Side-chain substitutions at a nanobody interface with FlgN

The site considered here on the flagellar protein FlgN from Alphaproteobacteria mixes nonpolar side chains with lysines and glutamates on a largely helical surface. A binder has to cover the nonpolar groups while leaving the charged ones either solvated or paired. All structures and effects on binding described here are computed, not measured.

Target sequence: MSHTPPLRDSLRQMLALLEGERQALAAMDMERIVTCADGKMNLCAVMERCTKAELDEECHGLLDAVKRLNEINRKLRNLIAANLQSRLSALTGSAGLYHGAVAEMPR

Starting nanobody (VHH): EVQLLESGGGLVQPGGSLRLSCAASGFISEFSVMSWVRQAPGKGPEWVSGILVVDDDTYYADSVKGRFTISRDNSKNTLYLQMNSLRAEDTAVYYCAKASFFGDPGSPDYRGQGTLVTVSS

Structure prediction before any mutation:
Amino acid sequence: MSHTPPLRDSLRQMLALLEGERQALAAMDMERIVTCADGKMNLCAVMERCTKAELDEECHGLLDAVKRLNEINRKLRNLIAANLQSRLSALTGSAGLYHGAVAEMPR
Amino acid sequence: EVQLLESGGGLVQPGGSLRLSCAASGFISEFSVMSWVRQAPGKGPEWVSGILVVDDDTYYADSVKGRFTISRDNSKNTLYLQMNSLRAEDTAVYYCAKASFFGDPGSPDYRGQGTLVTVSS
Repeated sequence: MSHTPPLRDSLRQMLALLEGERQALAAMDMERIVTCADGKMNLCAVMERCTKAELDEECHGLLDAVKRLNEINRKLRNLIAANLQSRLSALTGSAGLYHGAVAEMPR
Repeated sequence: EVQLLESGGGLVQPGGSLRLSCAASGFISEFSVMSWVRQAPGKGPEWVSGILVVDDDTYYADSVKGRFTISRDNSKNTLYLQMNSLRAEDTAVYYCAKASFFGDPGSPDYRGQGTLVTVSS
């Protein structure tokens, strides 16, 4: 077995990770949100070694599901970041913790 | 290593149009997102649009949806942003960026030096 998971398994893991992130966002569990971001980076690194030729029919369906959930999570992160940025602006300009790509991380 | 070079910025009237280009060099994985991020004076970066390399699926911030179109020419490794119906609030330095699909659009793996777009008031 390769030490690199196949694309299908990586997409399945990404979907599970994004479901966990959605739950963390709904609970405003910032530590889990950060942990999920690390997991996404790791899976993205694995996926970057894959090619388009590895996209079978199941992978297309998984990719579509991953895209949809990622968009939902992006919107949730943006709402959370806007709220945190408003609170941070009231204190001082430590924007790096709560801002944009970071709200997007966050972000 | 990836290098990104933006061009096409300039001064334009409200309601006008501009097309930004970004020449990429180096290897861009099929599971990368190429994107445009802008930064207005005195503000933080704002993600504008992205395109997933593997299938050219496109994504837009709500503030630009319907006015901006992202596209890409894989044979030239070039990213484009067609900007129509420009408004004063679109004034910003526009950066071309590469990130992983699930990464931080505002903290991309690679970013260019930017191209200034000024929409006159």

Numbering is sequential along each chain and follows no antibody scheme. In the starting model, the binder's CDR1 lies against target residues that include M47, E48 and K52. CDR2 meets target K52 and K67, while CDR3 reaches target M14, C44 and N70, among others. Each variant is built on and compared with the reference, the best design so far, which is initially the starting nanobody.

The predicted affinity conferred by D55Q/G103W trails that of the reference. In the reference, binder D55 forms a salt bridge with target K67, and the backbone of binder G103 hydrogen-bonds to target R107. Glutamine removes the charge, and tryptophan adds bulk where there was no side chain. Either could be costly, but the variant has no reliable placement to distinguish them.

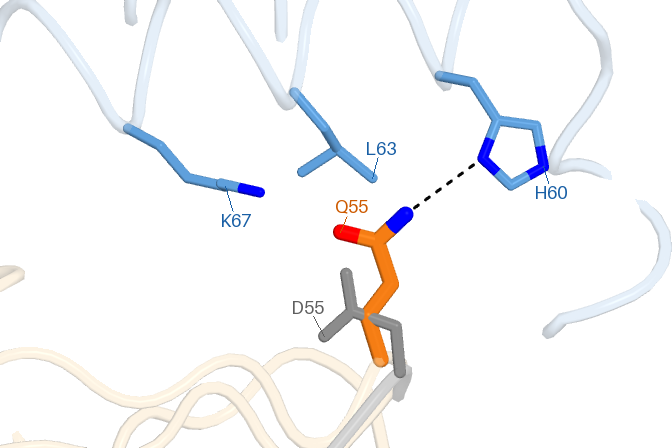
D55Q near target H60, L63 and K67, with the old side chain gray, the new one orange and target residues blue. Each close-up shows one of several predicted models, with close polar atoms joined by dashes; the discussion ignores those that don't recur across predictions.

In the D57L/Y59L variant, the modelled bond with the target is far weaker than in the reference. Binder D57 originally rests against target K67 and pairs with its charge, whereas binder Y59 only grazes it. The variant cannot be positioned with confidence. Leucine's inability to form a salt bridge is a plausible cause, although the two substitutions are not separated.

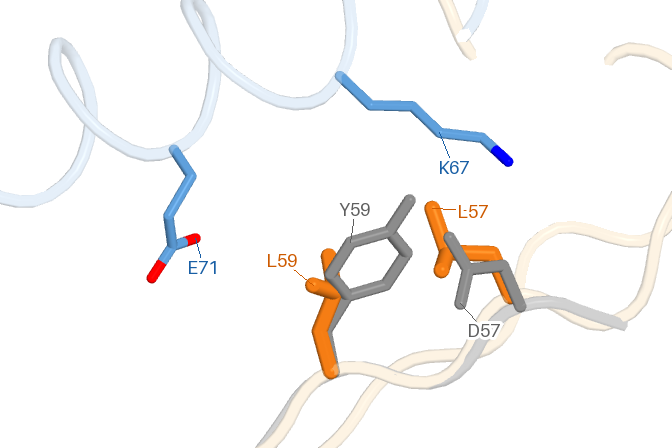
D57L/Y59L overlaid on the reference pose, with target K67 and E71.

G103Q/D104A likely makes the binder neither tighter nor looser than the reference, which stays unchanged. The pose shifts, and binder Q103 brushes target M41 and C44 instead of hydrogen-bonding to R107. Binder A104 loses the faint contact that aspartate had with the same arginine. These links to target R107 therefore appear dispensable.

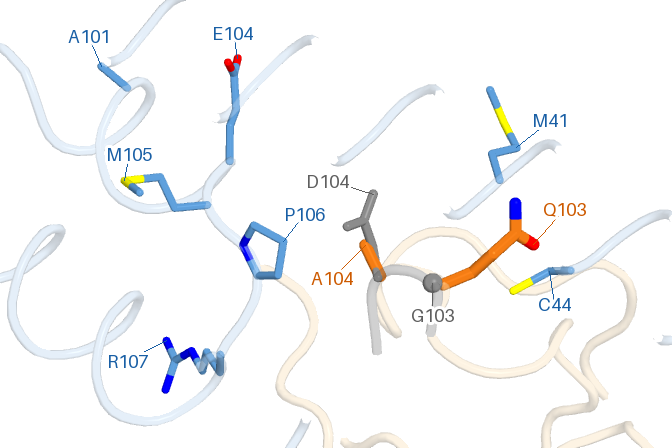
G103Q/D104A with target M41, C44, P106 and R107.

With F102R/S107Y included, the binder is expected to underperform the reference by a wide margin. Binder F102 normally nestles among target M14, L18, K40, C44, M47, V66 and N70, while binder S107 has no persistent contact. No dependable pose emerges for the variant. Placing a charged arginine in this mostly nonpolar pocket is probably expensive, though the tyrosine may also contribute.

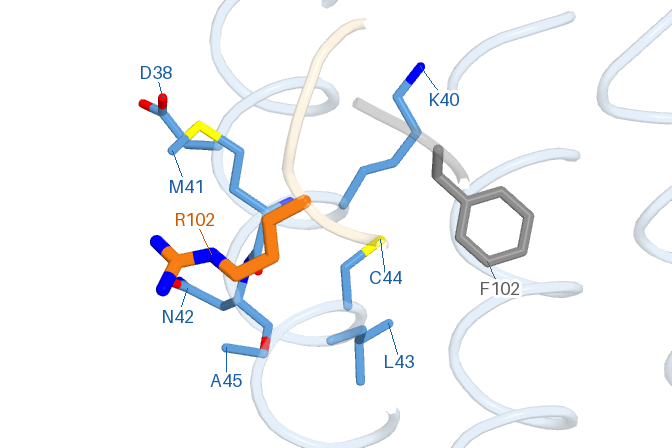
F102R overlaid on the reference pose, with target K40, M41 and C44.

The computed affinity conferred by F31H/P105M falls far below that of the reference. Binder F31 in CDR1 lies against target L7, M47 and C50, whereas binder P105 scarcely reaches target R107. Histidine keeps a ring but is smaller and more polar, which may suit this greasy patch poorly. The variant's own contacts are too uncertain to confirm that reading.

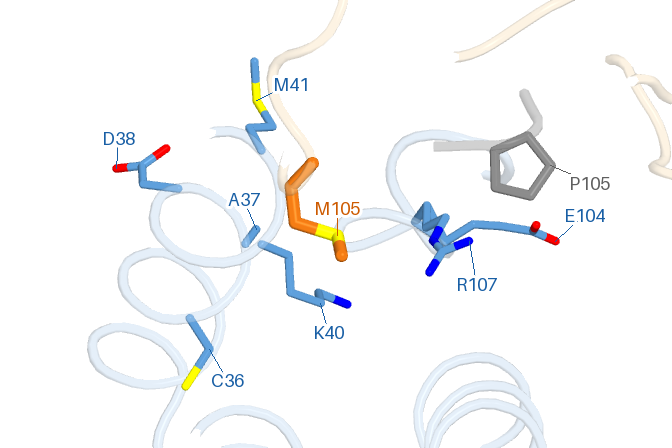
P105M overlaid on the reference pose, near target K40, M41 and R107.

In the Y59F/G103K variant, binding is predicted to be about as strong as in the reference, and neither substitution is kept. Binder F59 loses the tyrosine's marginal contact with target K67, and binder K103 loses the backbone hydrogen bond to target R107. Neither finds a lasting new partner, suggesting that the tyrosine hydroxyl and the glycine are both inessential.

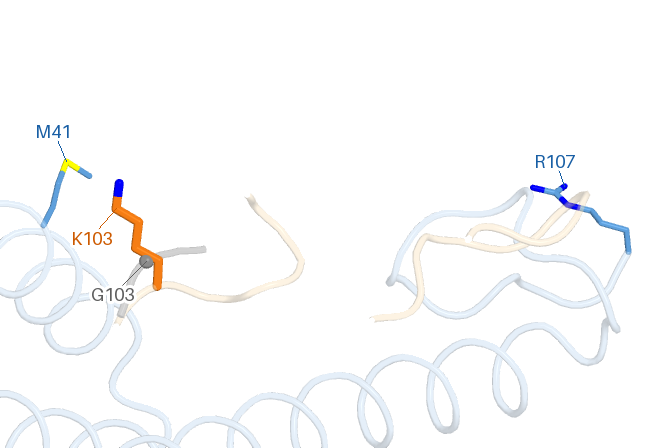
G103K with target M41 and R107.

D55E/F101E likely makes the nanobody a much looser binder than the reference. Both original residues engage target K67, binder D55 through its charge and binder F101 through its ring. Glutamate could in principle pair with lysine from either position, yet no convincing pose results. Loss of aromatic packing, the longer acid at position 55, or crowding of negative charges could be responsible.

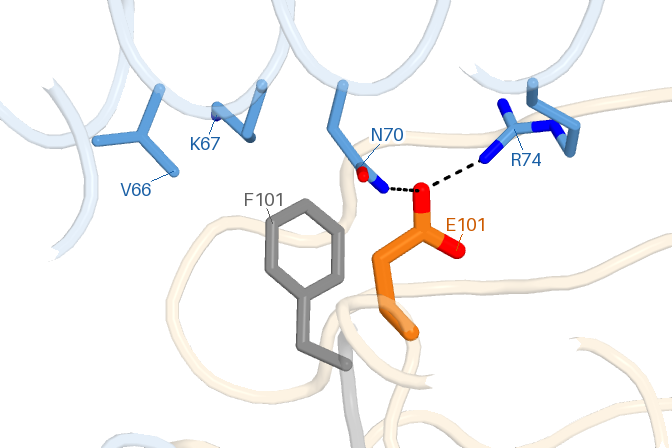
F101E with target V66, K67, N70 and R74.

As long as S29M/F31N is included, the binder is predicted to fall far short of the reference. Binder S29 originally sits against target E48, near the nonpolar patch covered by binder F31. The variant's placement is unresolved. Asparagine offers that patch little hydrophobic surface, and methionine may be too large at position 29, but their effects cannot be told apart.

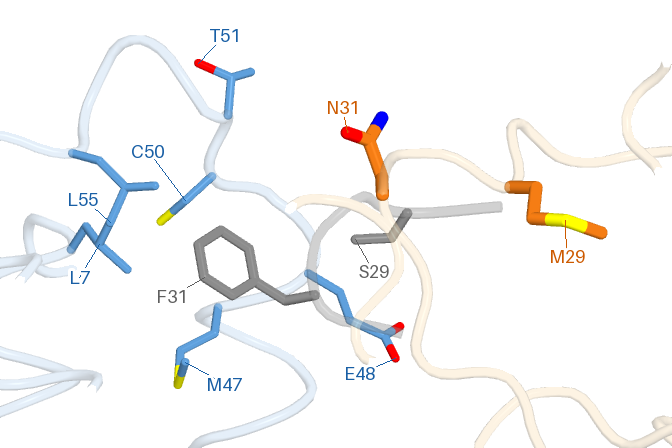
S29M/F31N overlaid on the reference pose, with target L7, M47, E48 and C50.

The modelled affinity conferred by F31I/D104L lags far behind that of the reference. Again no trustworthy pose is obtained. Binder D104 only skims target R107 and has already tolerated alanine, so suspicion falls mainly on position 31. Hydrophobicity alone may be insufficient there, since branched isoleucine cannot present a flat ring to target L7, M47 and C50.

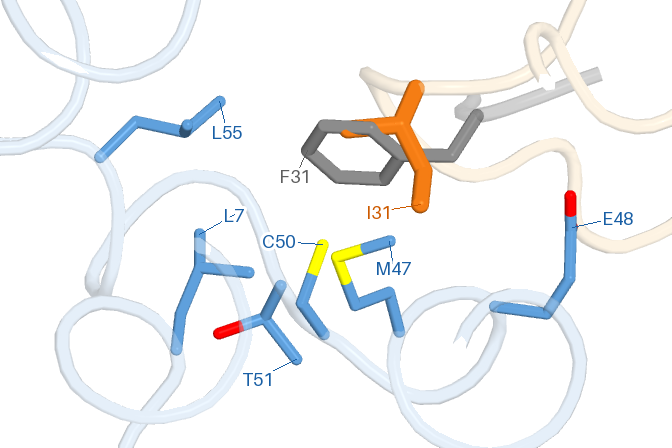
F31I with target L7, M47, C50 and L55.

In the E30I/S100N variant, the predicted bond with the target is stronger than in the reference, and this design becomes the new reference. Binder E30 lay against target K52, whereas I30 settles onto target C50 and T51. Binder N100, like the serine before it, has only glancing contact with target C44.

The pose also shifts and rearranges the CDR2 contacts. The backbone hydrogen bond to target K52 passes from binder V54 to V53, V54 moves onto target L63, and binder L52 meets target K67. Better nonpolar packing could explain the gain, although it cannot be assigned to either substitution alone.

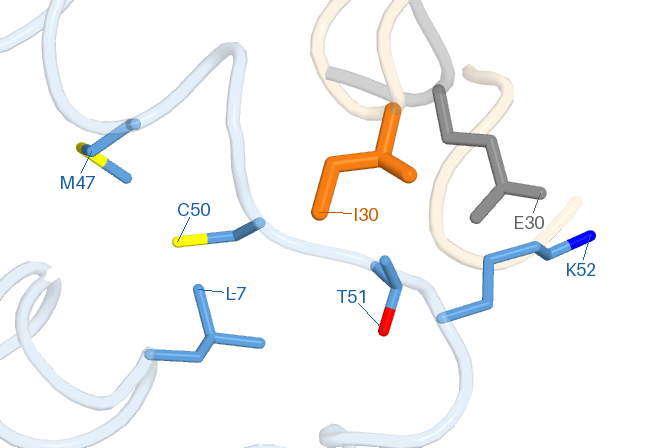
E30I with target C50, T51 and K52.

V53Q/D55W likely makes the binder far looser than this new reference. Binder Q53 no longer hydrogen-bonds to target K52 through its backbone. Binder W55 still lies against target L63, as the aspartate did, but cannot form the salt bridge to K67. In the shifted pose binder L52 also leaves that lysine, so the cost plausibly comes from loosening CDR2's hold on both lysines.

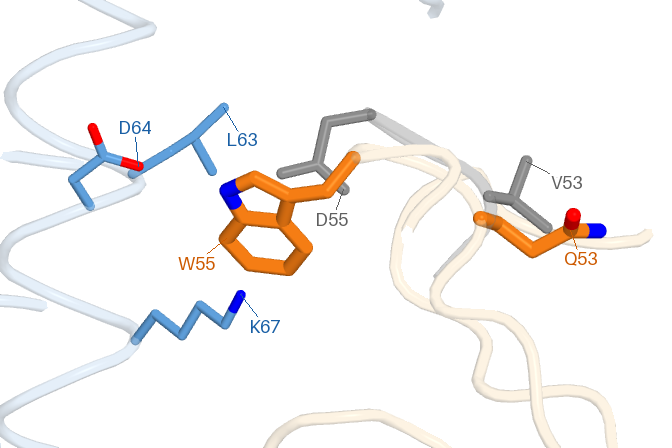
V53Q/D55W with target L63, D64 and K67.

With V54Y/D104G included, the binder is expected to track the reference closely, and the pair is not carried forward. Binder Y54 retains valine's contacts with target L55 and L63, adds packing and a hydrogen bond to K67, and bonds to K52 through its backbone. Binder G104 makes only faint contacts.

As the pose shifts, CDR1 gains contacts with target E48, R49 and L55, but binder V53 loses its bond to target K52 and binder F101 leaves target N70. The gains and losses may cancel.

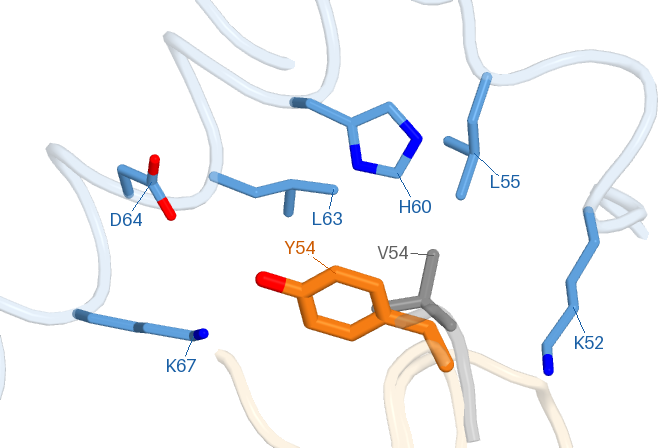
V54Y with target K52, L55, L63 and K67.

The predicted affinity conferred by S29R/F101V trails that of the reference by a long way. Binder R29 stays against target E48 and adds a hydrogen bond to its backbone. Binder V101 makes a backbone hydrogen bond to target N70 but lacks the ring's packing against K67 and N70. Binder V53 and V54 also lose their contacts with target K52 and L63. The new hydrogen bonds apparently do not repay these losses.

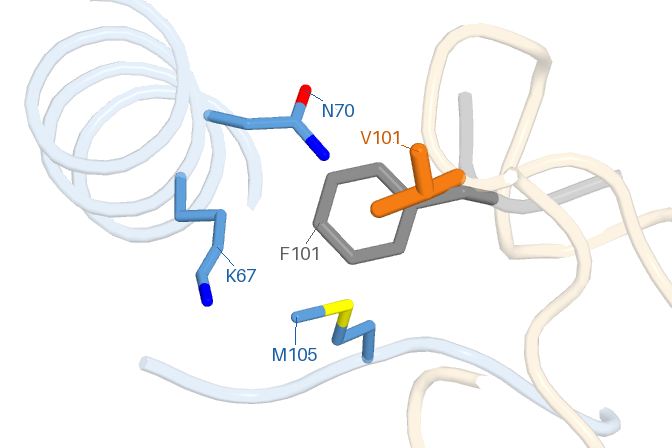
F101V with target K67, N70 and M105.

In the I30N/F101H variant, computed binding is much weaker than in the reference. Binder N30 exchanges packing against target C50 and T51 for a hydrogen bond to the C50 backbone and contact with K52. Binder H101, like valine, offers only a backbone hydrogen bond to target N70, and binder V54 again leaves target L63. Trading nonpolar contact for polar bonds seems unfavorable at one or both positions.

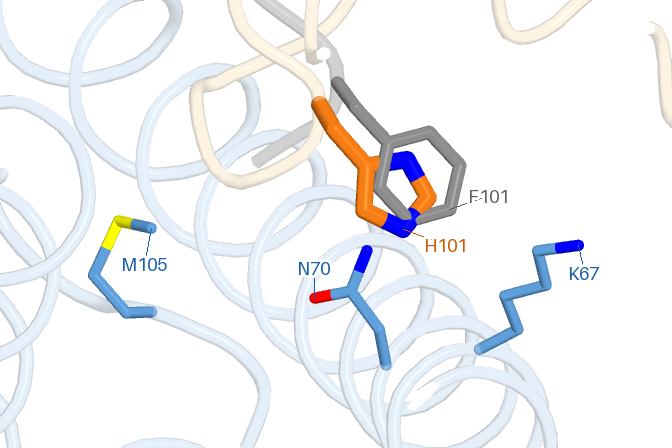
F101H with target K67, N70 and M105.

F31M/V53Y likely leaves the binder about as tight as the reference, which is retained. Binder F31 now touches target L7, M47 and L63, of which M31 keeps only M47. Binder Y53 preserves the backbone hydrogen bond to target K52, although binder L52 loses contact with target K67. Flexible, nonpolar methionine may fit where histidine, asparagine and isoleucine seemed not to, but those came with other partners and an earlier reference.

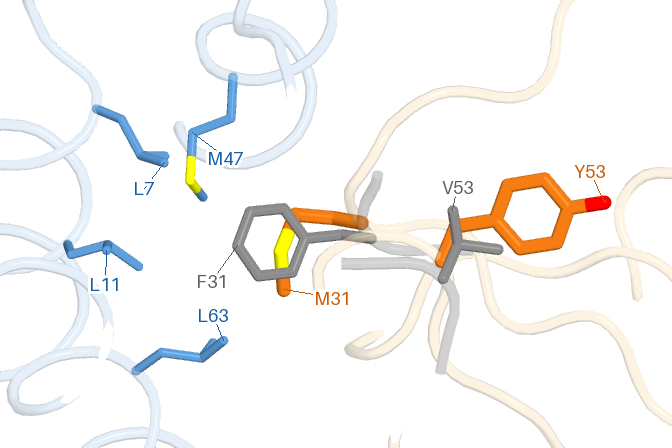
F31M/V53Y with target L7, L11, M47 and L63.

As long as S29G/A99E is included, the binder is predicted to outbind the reference, and both substitutions are carried forward. Binder G29 retains only a trace of serine's contact with target E48, and binder E99, like the alanine, has no stable contact. The neighboring binder N100 now rests against target M41. A change in loop conformation is possible, but the direct contacts do not explain the gain.

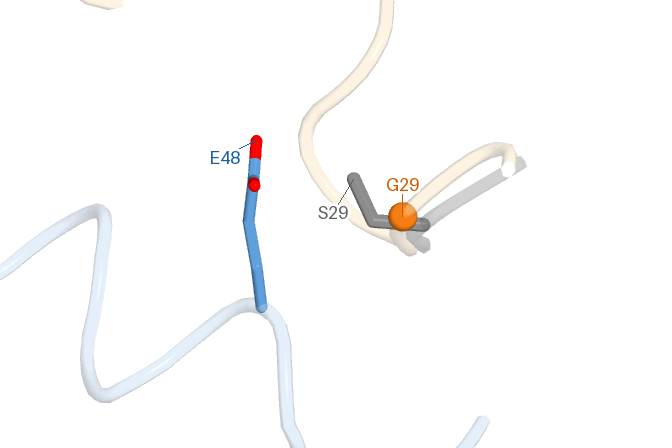
S29G with target E48.

The modelled affinity conferred by N100L/P105Y is lower than that of the updated reference. Binder L100 gives up asparagine's contact with target M41 and only brushes C44 and E48. Binder Y105 lies against target R74 and R107, where proline had just a slight contact with target A103. The added surface may not offset the loss of the M41 contact or of proline's restraint on the loop.

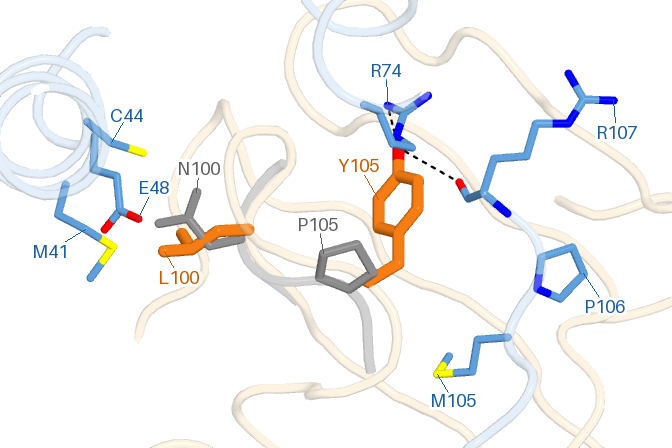
N100L/P105Y with target M41, C44, R74 and R107.

The best design overall combines S29G/E30I/A99E/S100N. It is predicted to bind far better than the starting nanobody, with moderate confidence in the modelled interface.

Final sequence: EVQLLESGGGLVQPGGSLRLSCAASGFIGIFSVMSWVRQAPGKGPEWVSGILVVDDDTYYADSVKGRFTISRDNSKNTLYLQMNSLRAEDTAVYYCAKENFFGDPGSPDYRGQGTLVTVSS

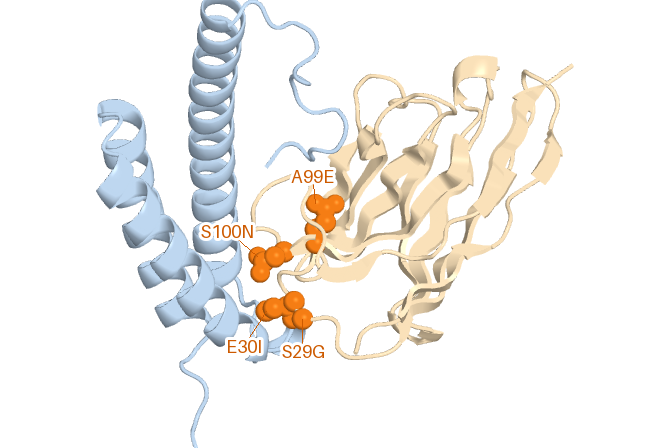
The final complex, with the target pale blue, the binder pale orange and the side chains that differ from the start as orange spheres.

The predictions favor a binder that covers FlgN's nonpolar surface and pairs acids with the adjacent lysines. In CDR3 they favor phenylalanine at position 102, against target M14, C44, V66 and N70, and at position 101, against target K67 and N70. In CDR1 they favor isoleucine at position 30, on target C50 and T51, and phenylalanine or possibly methionine at position 31, on target M47. In CDR2, binder D55 and D57 pair with target K67, and binder D56 with target K52. Binder V53 supplies a backbone hydrogen bond to that same K52, and binder V54 covers target L55 and L63. Both valine positions tolerate tyrosine. Binder G29, E99 and N100 belong to the favored combination, though their individual roles are unresolved, and binder positions 103 and 104 accept several replacements without predicted benefit.

The predictions disfavor variants that put polar or charged groups in place of the three interface phenylalanines, shrink binder F31 or F101 to a branched aliphatic residue, or remove the acids facing target K67. Extra hydrogen bonds do not appear to compensate for lost packing. Because every variant carries two substitutions, each preference for a single position remains an inference.